# Mutations in an antibody Fv modelled against a Sulfobacillus antibiotic biosynthesis monooxygenase

Target, a Sulfobacillus antibiotic biosynthesis monooxygenase (possibly a single domain): MVVLTAHYVTRPEDTDAILTDLATMTELVRMHEPGCAEYRVLRRVDQPHELLLYEAYQDQAALEAHSATAYFQEIVLGRIVPRLISRERTLWTVAGDPV

Starting Fv, with the heavy chain (HC) and light chain (LC) each numbered sequentially: VH: EVQLVESGGGVVQPGRSLRLSCAASGFTISSSDMHWVRQAPGRGLEWVAVIYDDNFNKHYVDSVKGRFTISRDNSKNTLYLQMNSLRAEDTAVYFCASGDQGAGEALAYWGQGTLVTVSS VL: DIQMTQSPSSLSASVGDRVTITCRASQSISYNLNWYQQKPGKAPNLLIFAADRLFSGVPSRFSGSGSGTEFTLTISSLQPEDFAAYYCLQLSYNLSTFGQGTRLEIK

Here is the predicted structure of the unmutated complex.
């Protein structure tokens, strides 16, 4: 299990559009990516322009397949990432899993 | 303070191999997408390869697939390009470049380049 | 593969002129378009990212506009140090592509 967290800081005027794009991404991942166990978009309670994506993939190949999709290119790389104030990604393994 | 320094360029015959290095300072390459970009003499810029911050997702321009391998050693903070089966059209200045998360992963930091000449 | 086409290929202008360089993508890349300046014998420098966002430390006479398939770099008042080559770049996960470049010469 490979877990990715992505912390997005958005401009207030962009947050709703980015959330709409992330909702589209969530549906596309659910429909097309059996290797993605979880794809969750969280909104920070006290700073609603900050988002956290929690993404769980069966293995590294599933993460690569996600990033290679045409909709990742168009939505994430084409619309979301260029408009972020910042994007910080961190890779995790499940604690207690074999290294 | 961010600095990228390429090395390992030189003159080689077609069919030979060469390994380029890019030493980074002022940031940790393990947290960045790292790229190679080349420029043939008198020509434009050509993107060559990327290694993503997960250290295994790698992509290449078609003309170098199967011949070039991008890699990095996080303990030495160094990016590499292994170039096998070199051809005359691989003659170029090779730059390493780093994505900047605050700039939409645009290539904000570049080395000075190292010249690779492939000729008989 | 996404092809990037720049125009013009070369351009001569005087100090103080307004200069416009265009870049077209063969398919929509939304806002994912970056502009670079390269002086002879030097590495490229990032000017504009996300089509219209000025990179830190870049003079405000540089600006970018456009989205989708057509993008424009503008220099509002050309300075002697702006003599350089200019490139657009789109970054994709699998394959990234530069435009062929525009050489800007100062009269």
């Amino acid at each position: 299990m490979v877990v990715l967290t992505a912390h997005y800081v958005t401009r207030p005027e962009d947050t709703d559009a980015i959330l709409t794009d992330l909702a589209t991404m969530t549906e596309l991942v659910r429909m097309h990516e059996p290797g993605c166990a979880e794809y969750r978009v969280l909104r920070r309670v006290d700073q609603p322009h900050e988002l956290l994506l929690y993404e769980a993939y069966q293995d590294q190949a599933a993460l690569e397949a996600h990033s290679a999709t045409a909709y990742f290119q168009e939505i994430v790389l084409g619309r979301i990432v260029p408009r972020l104030i910042s994007r910080e990604r961190t890779l995790w393994t499940v604690a207690g899993d074999p290294v | 303070e961010v600095q990228l320094v390429e090395s390992g360029g030189g003159v080689v015959q077609p069919g030979r191999s060469l390994r380029l290095s890019c030493a980074a300072s002022g940031f940790t390459i393990s947290s960045s997408d790292m790229h190679w970009v080349r420029q043939a003499p008198g020509r434009g810029l050509e993107w060559v390869a990327v290694i993503y911050d997960d250290n295994f997702n790698k992509h290449y321009v078609d003309s170098v697939k199967g011949r070039f391998t991008i890699s990095r050693d996080n303990s030495k903070n160094t990016l590499y390009l292994q170039m096998n089966s070199l051809r005359a059209e691989d003659t170029a200045v090779y730059f390493c470049a780093s994505g900047d998360q605050g700039a939409g992963e645009a290539l904000a930091y570049w080395g000075q380049g190292t010249l690779v000449t492939v000729s008989s | 593969d996404i092809q990037m086409t720049q125009s013009p290929s070369s351009l001569s202008a005087s100090v103080g002129d307004r200069v416009t360089i265009t870049c077209r993508a063969s398919q929509s890349i939304s806002y994912n378009l970056n502009w670079y300046q390269q002086k002879p014998g030097k590495a490229p420098n990032l000017l504009i990212f996300a089509a219209d966002r000025l990179f830190s430390g870049v003079p405000s006479r540089f600006s970018g506009s456009g989205s989708g398939t057509e993008f424009t770099l503008t220099i509002s008042s050309l300075q002697p140090e702006d003599f350089a080559a200019y490139y657009c770049l789109q970054l994709s996960y699998n394959l990234s592509t530069f435009g062929q470049g525009t050489r800007l010469e100062i009269k």

All structures and binding changes described here are computational predictions, not experimental observations.

## HC Gly102Val

HC Gly102Val, in CDR-H3, ranks worse than the starting design. Neither sequence yields a reliable model of the complex, so no contact can account for the difference. The starting sequence remains the working design.

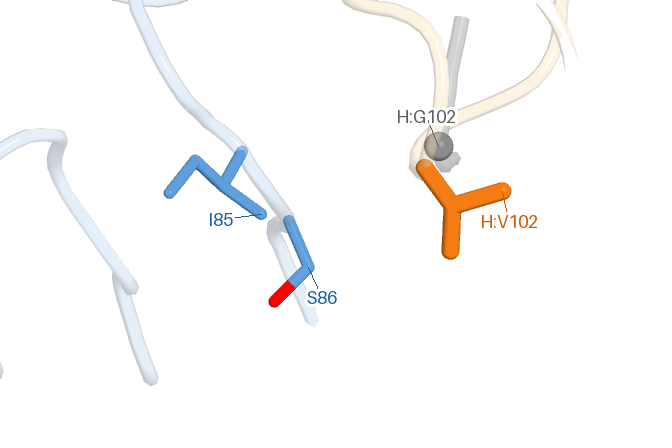
HC Gly102Val near target Ile85 and Ser86, with the old side chain in gray, the new one in orange and target residues in blue. Throughout, dashed lines are the polar contacts of just the one model drawn; only those that persist from model to model count as bonds in the text.

## HC Phe56Arg

HC Phe56Arg, in CDR-H2, is predicted to weaken binding. It exchanges an aromatic ring for a flexible, positively charged side chain, but the placement of the Fv is uncertain with either residue. Phenylalanine is retained.

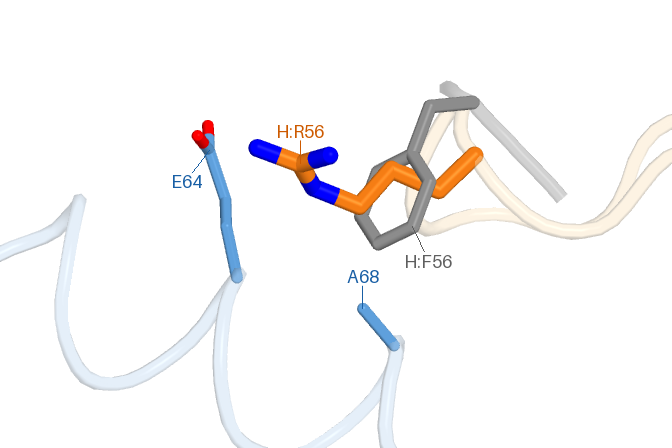
HC Phe56Arg with target Glu64 and Ala68, the old binder superposed on the new pose.

## LC Tyr93Asp

With LC Tyr93Asp, in CDR-L3, predicted binding is reduced. A short acidic side chain replaces a large aromatic one, and the complex is again too uncertain to suggest a cause. The working design is unchanged.

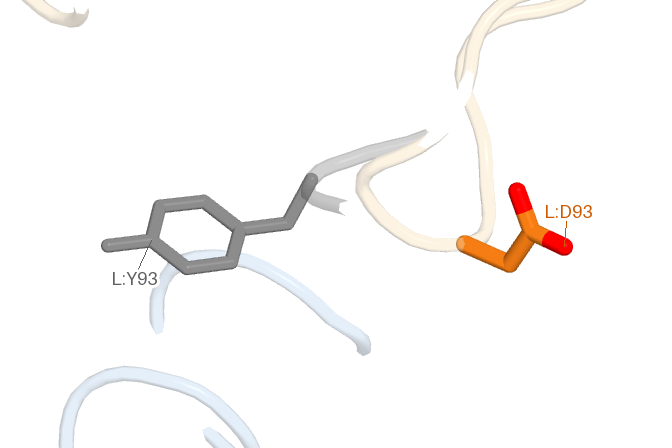
LC Tyr93Asp, the old binder superposed on the new pose, with no target residue near enough to show.

## HC Gly102Phe

HC Gly102Phe is predicted to strengthen binding. The Fv now adopts a well-defined pose, in which the new ring rests against Ser86 in a target strand. Since valine ranks worse than glycine here, simply adding a hydrophobic side chain is not enough; the reach and flat face of phenylalanine may be what suits the strand surface. This becomes the working design.

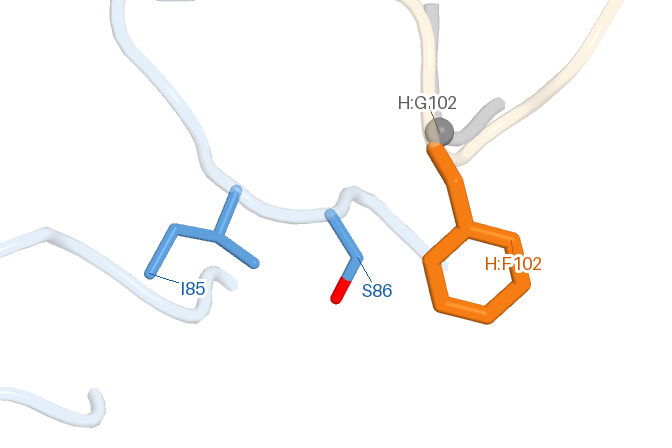
HC Gly102Phe beside target Ile85 and Ser86.

## LC Tyr93Phe

The LC Tyr93Phe design ranks worse than the working design and is set aside. Tyrosine lies against Ser67 and Ala68 of a target helix, while its backbone hydrogen bonds to target Gln73. With phenylalanine, the model no longer settles on a pose. Only the hydroxyl is removed, which suggests that a polar tip matters, although no hydrogen bond is assigned to it.

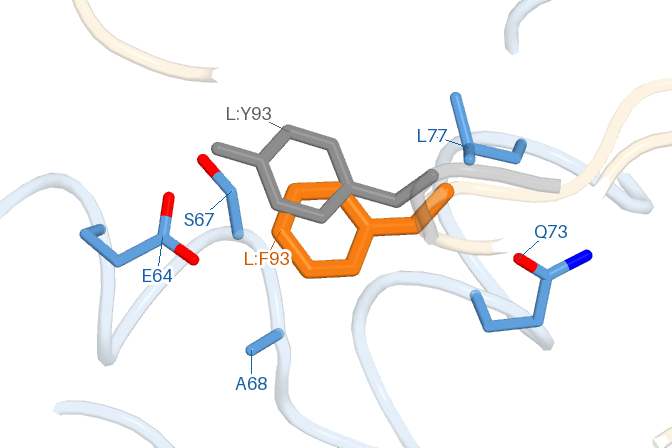
LC Tyr93Phe superposed on the earlier pose, with target Glu64, Ser67, Ala68, Gln73 and Leu77.

## LC Tyr31Lys

LC Tyr31Lys, in CDR-L1, is predicted to bind much worse. Tyrosine packs against target Pro82 and forms a backbone-to-backbone hydrogen bond with target Gly78, whereas the lysine design has no dependable pose. Aromatic rings pack well on proline, and a flexible, charged chain is probably a poor substitute. Tyrosine stays.

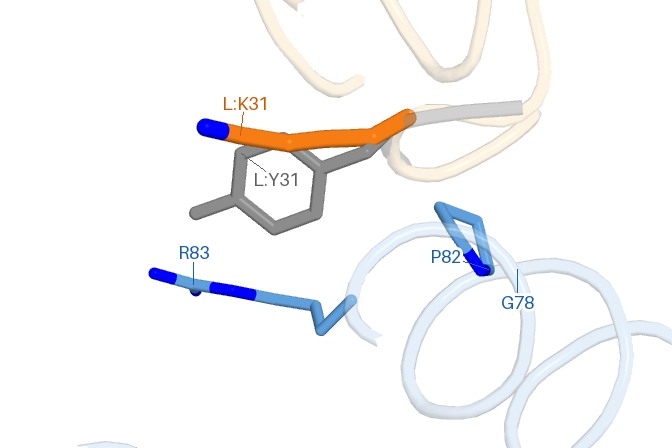
LC Tyr31Lys superposed on the earlier pose, with target Gly78, Pro82 and Arg83.

## LC Tyr93Thr

Predicted binding is sharply reduced by LC Tyr93Thr, which is not kept. The pose becomes uncertain, and the short, branched threonine probably cannot cover target Ser67 and Ala68 as tyrosine does. Aspartate, phenylalanine and threonine all rank below tyrosine, consistent with a preference for the ring and its hydroxyl together.

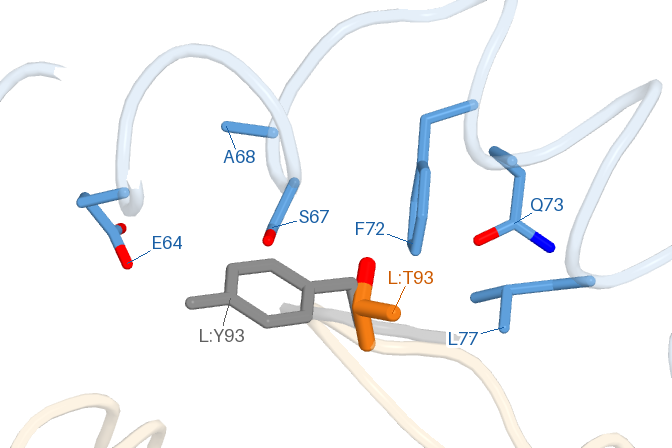
LC Tyr93Thr superposed on the earlier pose, with target residues including Ser67, Ala68, Phe72 and Gln73.

## LC Tyr31Ser

LC Tyr31Ser ranks worse, leaving the working design as it is. Serine could in principle keep the backbone hydrogen bond to target Gly78, yet no reliable pose emerges. Like lysine, it lacks a ring to lay against target Pro82, which may explain both results.

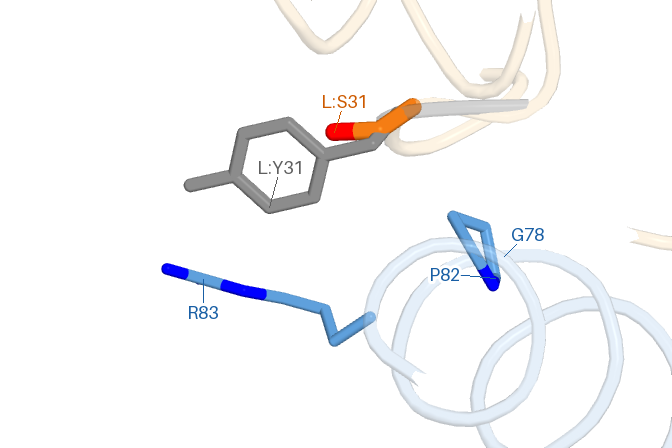
LC Tyr31Ser superposed on the earlier pose, with target Gly78, Pro82 and Arg83.

## HC Asp53Thr

HC Asp53Thr, in CDR-H2, improves predicted binding. Aspartate packs against Arg89 of a target strand and forms a salt bridge with it, while threonine only grazes that residue. However, HC Glu105 now forms a salt bridge with Arg89, and HC His59 gains a hydrogen bond to target Glu64.

HC Asp33 also pairs with this arginine, so removing one carboxylate may relieve acidic crowding and let another take its place. The mutation joins HC Gly102Phe in the working design.

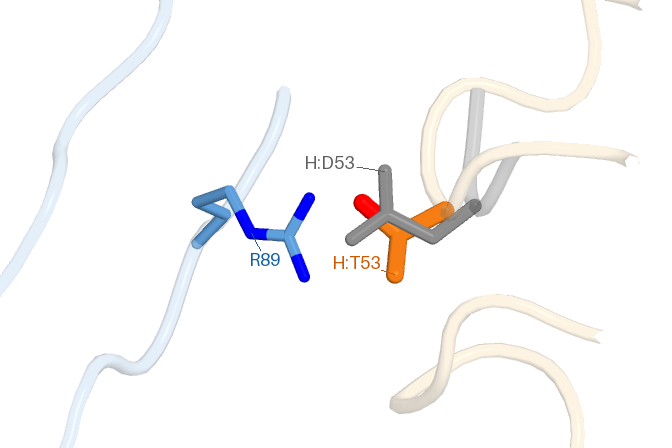
HC Asp53Thr beside target Arg89.

## LC Leu91Phe

LC Leu91Phe, in CDR-L3, is predicted to weaken binding. Leucine makes only light contact with target Gln73 and Leu77; phenylalanine packs against target Pro82, and the pose shifts. HC Tyr52 gains packing on target Leu77 and HC Asp54 on target Ser67, while HC Thr53 hydrogen bonds to target Arg89.

In exchange, HC Asp33 loses its salt bridge to target Arg89, HC Asp54 leaves target Leu91, and HC Phe56 leaves target Gln60. The larger ring appears to move the Fv away from more useful contacts, and leucine is retained.

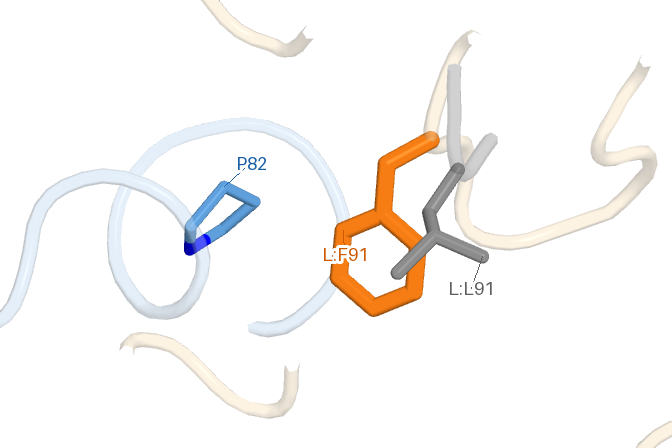
LC Leu91Phe with target Pro82, the old binder superposed on the new pose.

## LC Arg53Ile

The LC Arg53Ile design, mutated in CDR-L2, ranks far worse and is dropped. Arginine sits near the like-charged Arg11 of a target loop, but it also hydrogen bonds to the backbone of target Pro82 and Leu84. Isoleucine removes both the potential repulsion and the side-chain donors, and the pose is no longer well defined. The hydrogen bonds seem to outweigh the charge penalty.

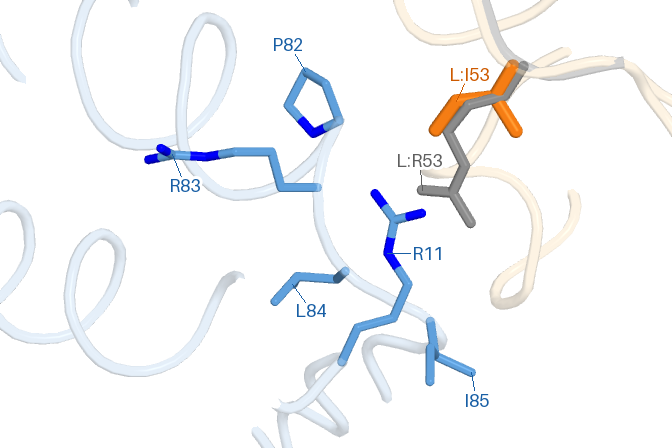
LC Arg53Ile superposed on the earlier pose, with target Arg11, Pro82, Arg83, Leu84 and Ile85.

## LC Arg53Ala

LC Arg53Ala is predicted to weaken binding greatly. It too leaves the Fv without a reliable pose, so the bulk of isoleucine is unlikely to be the whole explanation for the previous result. Both replacements lack the long, polar side chain that reaches the target backbone. Arginine stays.

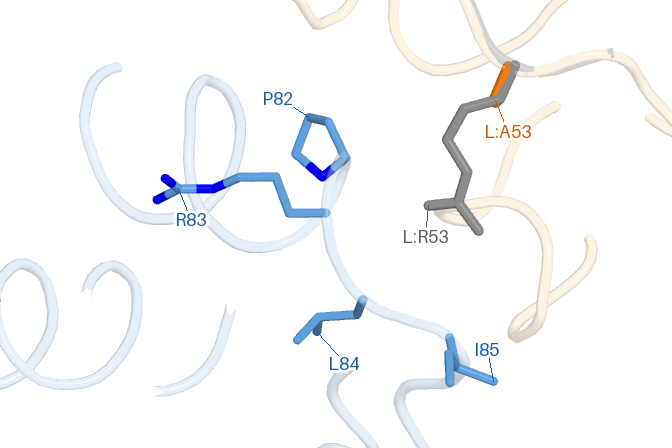
LC Arg53Ala superposed on the earlier pose, with target Pro82, Arg83, Leu84 and Ile85.

## LC Ser92Leu

With LC Ser92Leu, in CDR-L3, the Fv is predicted to bind worse. Serine brushes target Gln73 and Leu77, and leucine adds only a slight contact with target Gly78 as the pose shifts. HC Phe56 gains packing on target Glu64, and LC Asn32 moves from packing on target Leu77 to target Pro82.

Hydrogen bonds are lost from HC His59 to target Glu64 and from LC Arg53 to the target Pro82 backbone. The extra bulk apparently disturbs the fit without packing closely itself, and the mutation is not kept.

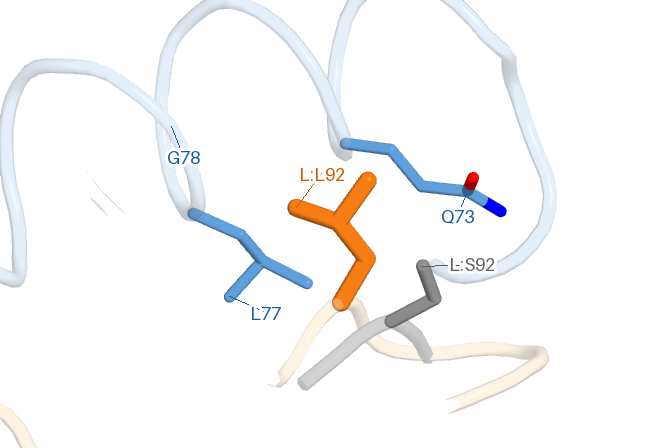
LC Ser92Leu beside target Gln73, Leu77 and Gly78.

## LC Ser92Ala

LC Ser92Ala ranks far better than the working design and replaces it. Alanine, like leucine, only skims target Gln73, Leu77 and Gly78. Elsewhere, HC Thr53 now packs against target Arg89, and HC Phe56 against target Leu63 and Glu64.

The HC His59 and LC Arg53 hydrogen bonds lost with leucine are lost here too, as is the packing of LC Asn32 on target Leu77, so these losses do not distinguish the two designs. A small nonpolar residue may let the Fv seat more closely, but the contacts do not fully explain the size of the gain.

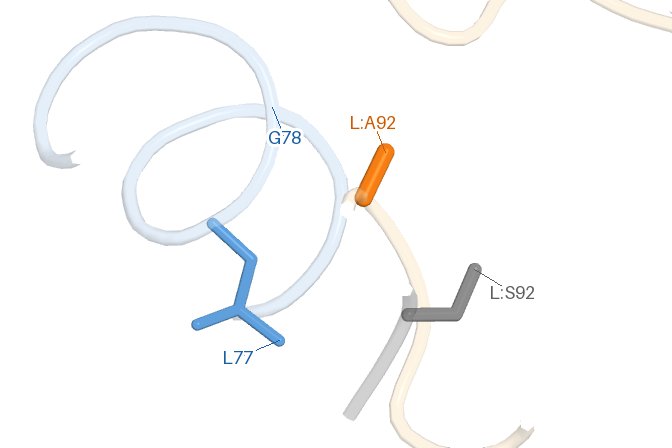
LC Ser92Ala with target Leu77 and Gly78, the old binder superposed on the new pose.

## LC Leu91Pro

LC Leu91Pro greatly reduces predicted binding. Leucine has only a marginal contact with target Leu77, yet the proline design has no dependable pose. Proline restricts the backbone and removes its amide hydrogen, so it may distort CDR-L3. Together with the phenylalanine result, this suggests that leucine helps mainly by shaping the binding surface, and it is kept.

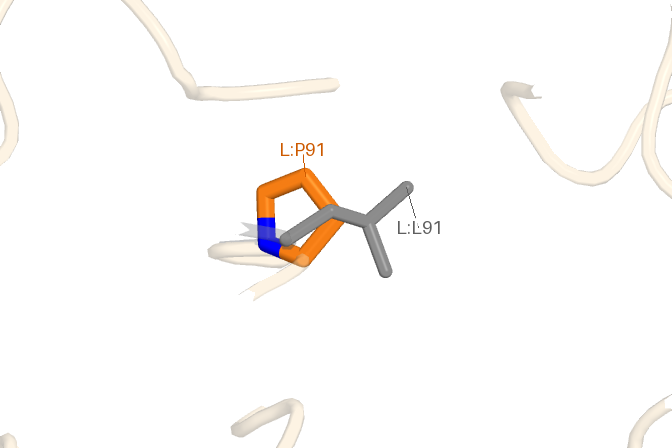
LC Leu91Pro superposed on the earlier pose, with no target residue near enough to show.

## HC Asn57Lys

The HC Asn57Lys design, mutated in CDR-H2, is predicted to bind far worse and is discarded. Asparagine packs against target Glu64 and hydrogen bonds to target Ser67. Lysine keeps the packing but loses the hydrogen bond, and forms no salt bridge with the glutamate. Neighbouring HC Phe56 also loses contact with target Leu63, suggesting that the compact amide fits this helix better than a long, charged chain.

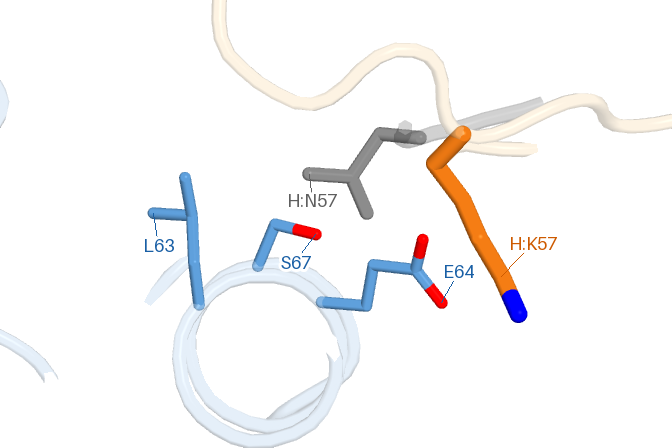
HC Asn57Lys beside target Leu63, Glu64 and Ser67.

## The resulting design

The best design carries HC Asp53Thr, HC Gly102Phe and LC Ser92Ala. It ranks far better than the starting Fv, and its interface is modelled with confidence.

Its sequence is: VH: EVQLVESGGGVVQPGRSLRLSCAASGFTISSSDMHWVRQAPGRGLEWVAVIYTDNFNKHYVDSVKGRFTISRDNSKNTLYLQMNSLRAEDTAVYFCASGDQFAGEALAYWGQGTLVTVSS VL: DIQMTQSPSSLSASVGDRVTITCRASQSISYNLNWYQQKPGKAPNLLIFAADRLFSGVPSRFSGSGSGTEFTLTISSLQPEDFAAYYCLQLAYNLSTFGQGTRLEIK

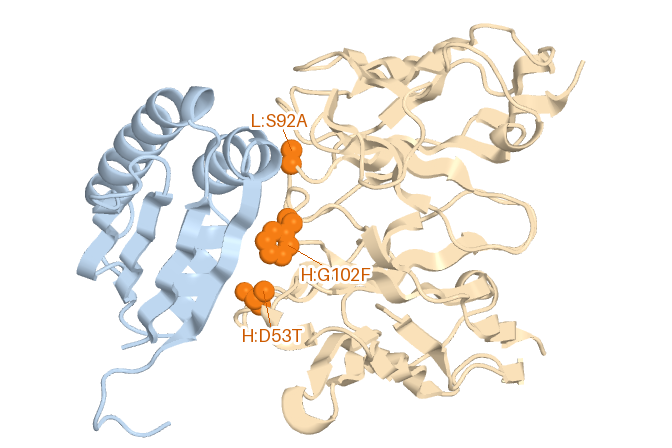
The complete complex, with the target in pale blue, the binder in pale orange and the mutated side chains as orange spheres.

## What the predictions favor against this target

On the target's strands, the predictions favor an aromatic ring at HC 102 against Ser86, next to a backbone hydrogen bond between HC Gln101 and target Arg87. Target Arg89 pairs with the acidic HC Asp33 and Glu105, and neutral threonine is preferred to another acid at HC 53.

HC Phe56 covers target Val2, Gln60, Leu63, Glu64 and Leu91, with HC Asp54 also packing on both leucines. Beside them, the short amide of HC Asn57 hydrogen bonds to target Ser67.

Along the helical surface from target Ser67 to Pro82, the predictions favor tyrosine at both LC 31, against Arg79 and Pro82, and LC 93, against Gln73. LC Asn32 and Asn94 hydrogen bond to the target backbone at Leu77 and Ser67, respectively. Arginine is favored at LC 53 despite the charge of target Arg11, against which it packs in the best design. Leucine at LC 91 and alanine at LC 92 are preferred even though they make little direct contact.

The predictions argue against replacing either tyrosine, placing nonpolar residues at LC 53, enlarging LC 91 or 92, or introducing proline at LC 91. They also disfavor lysine at HC 57 and, on the weaker evidence of uncertain poses, arginine at HC 56 and valine at HC 102.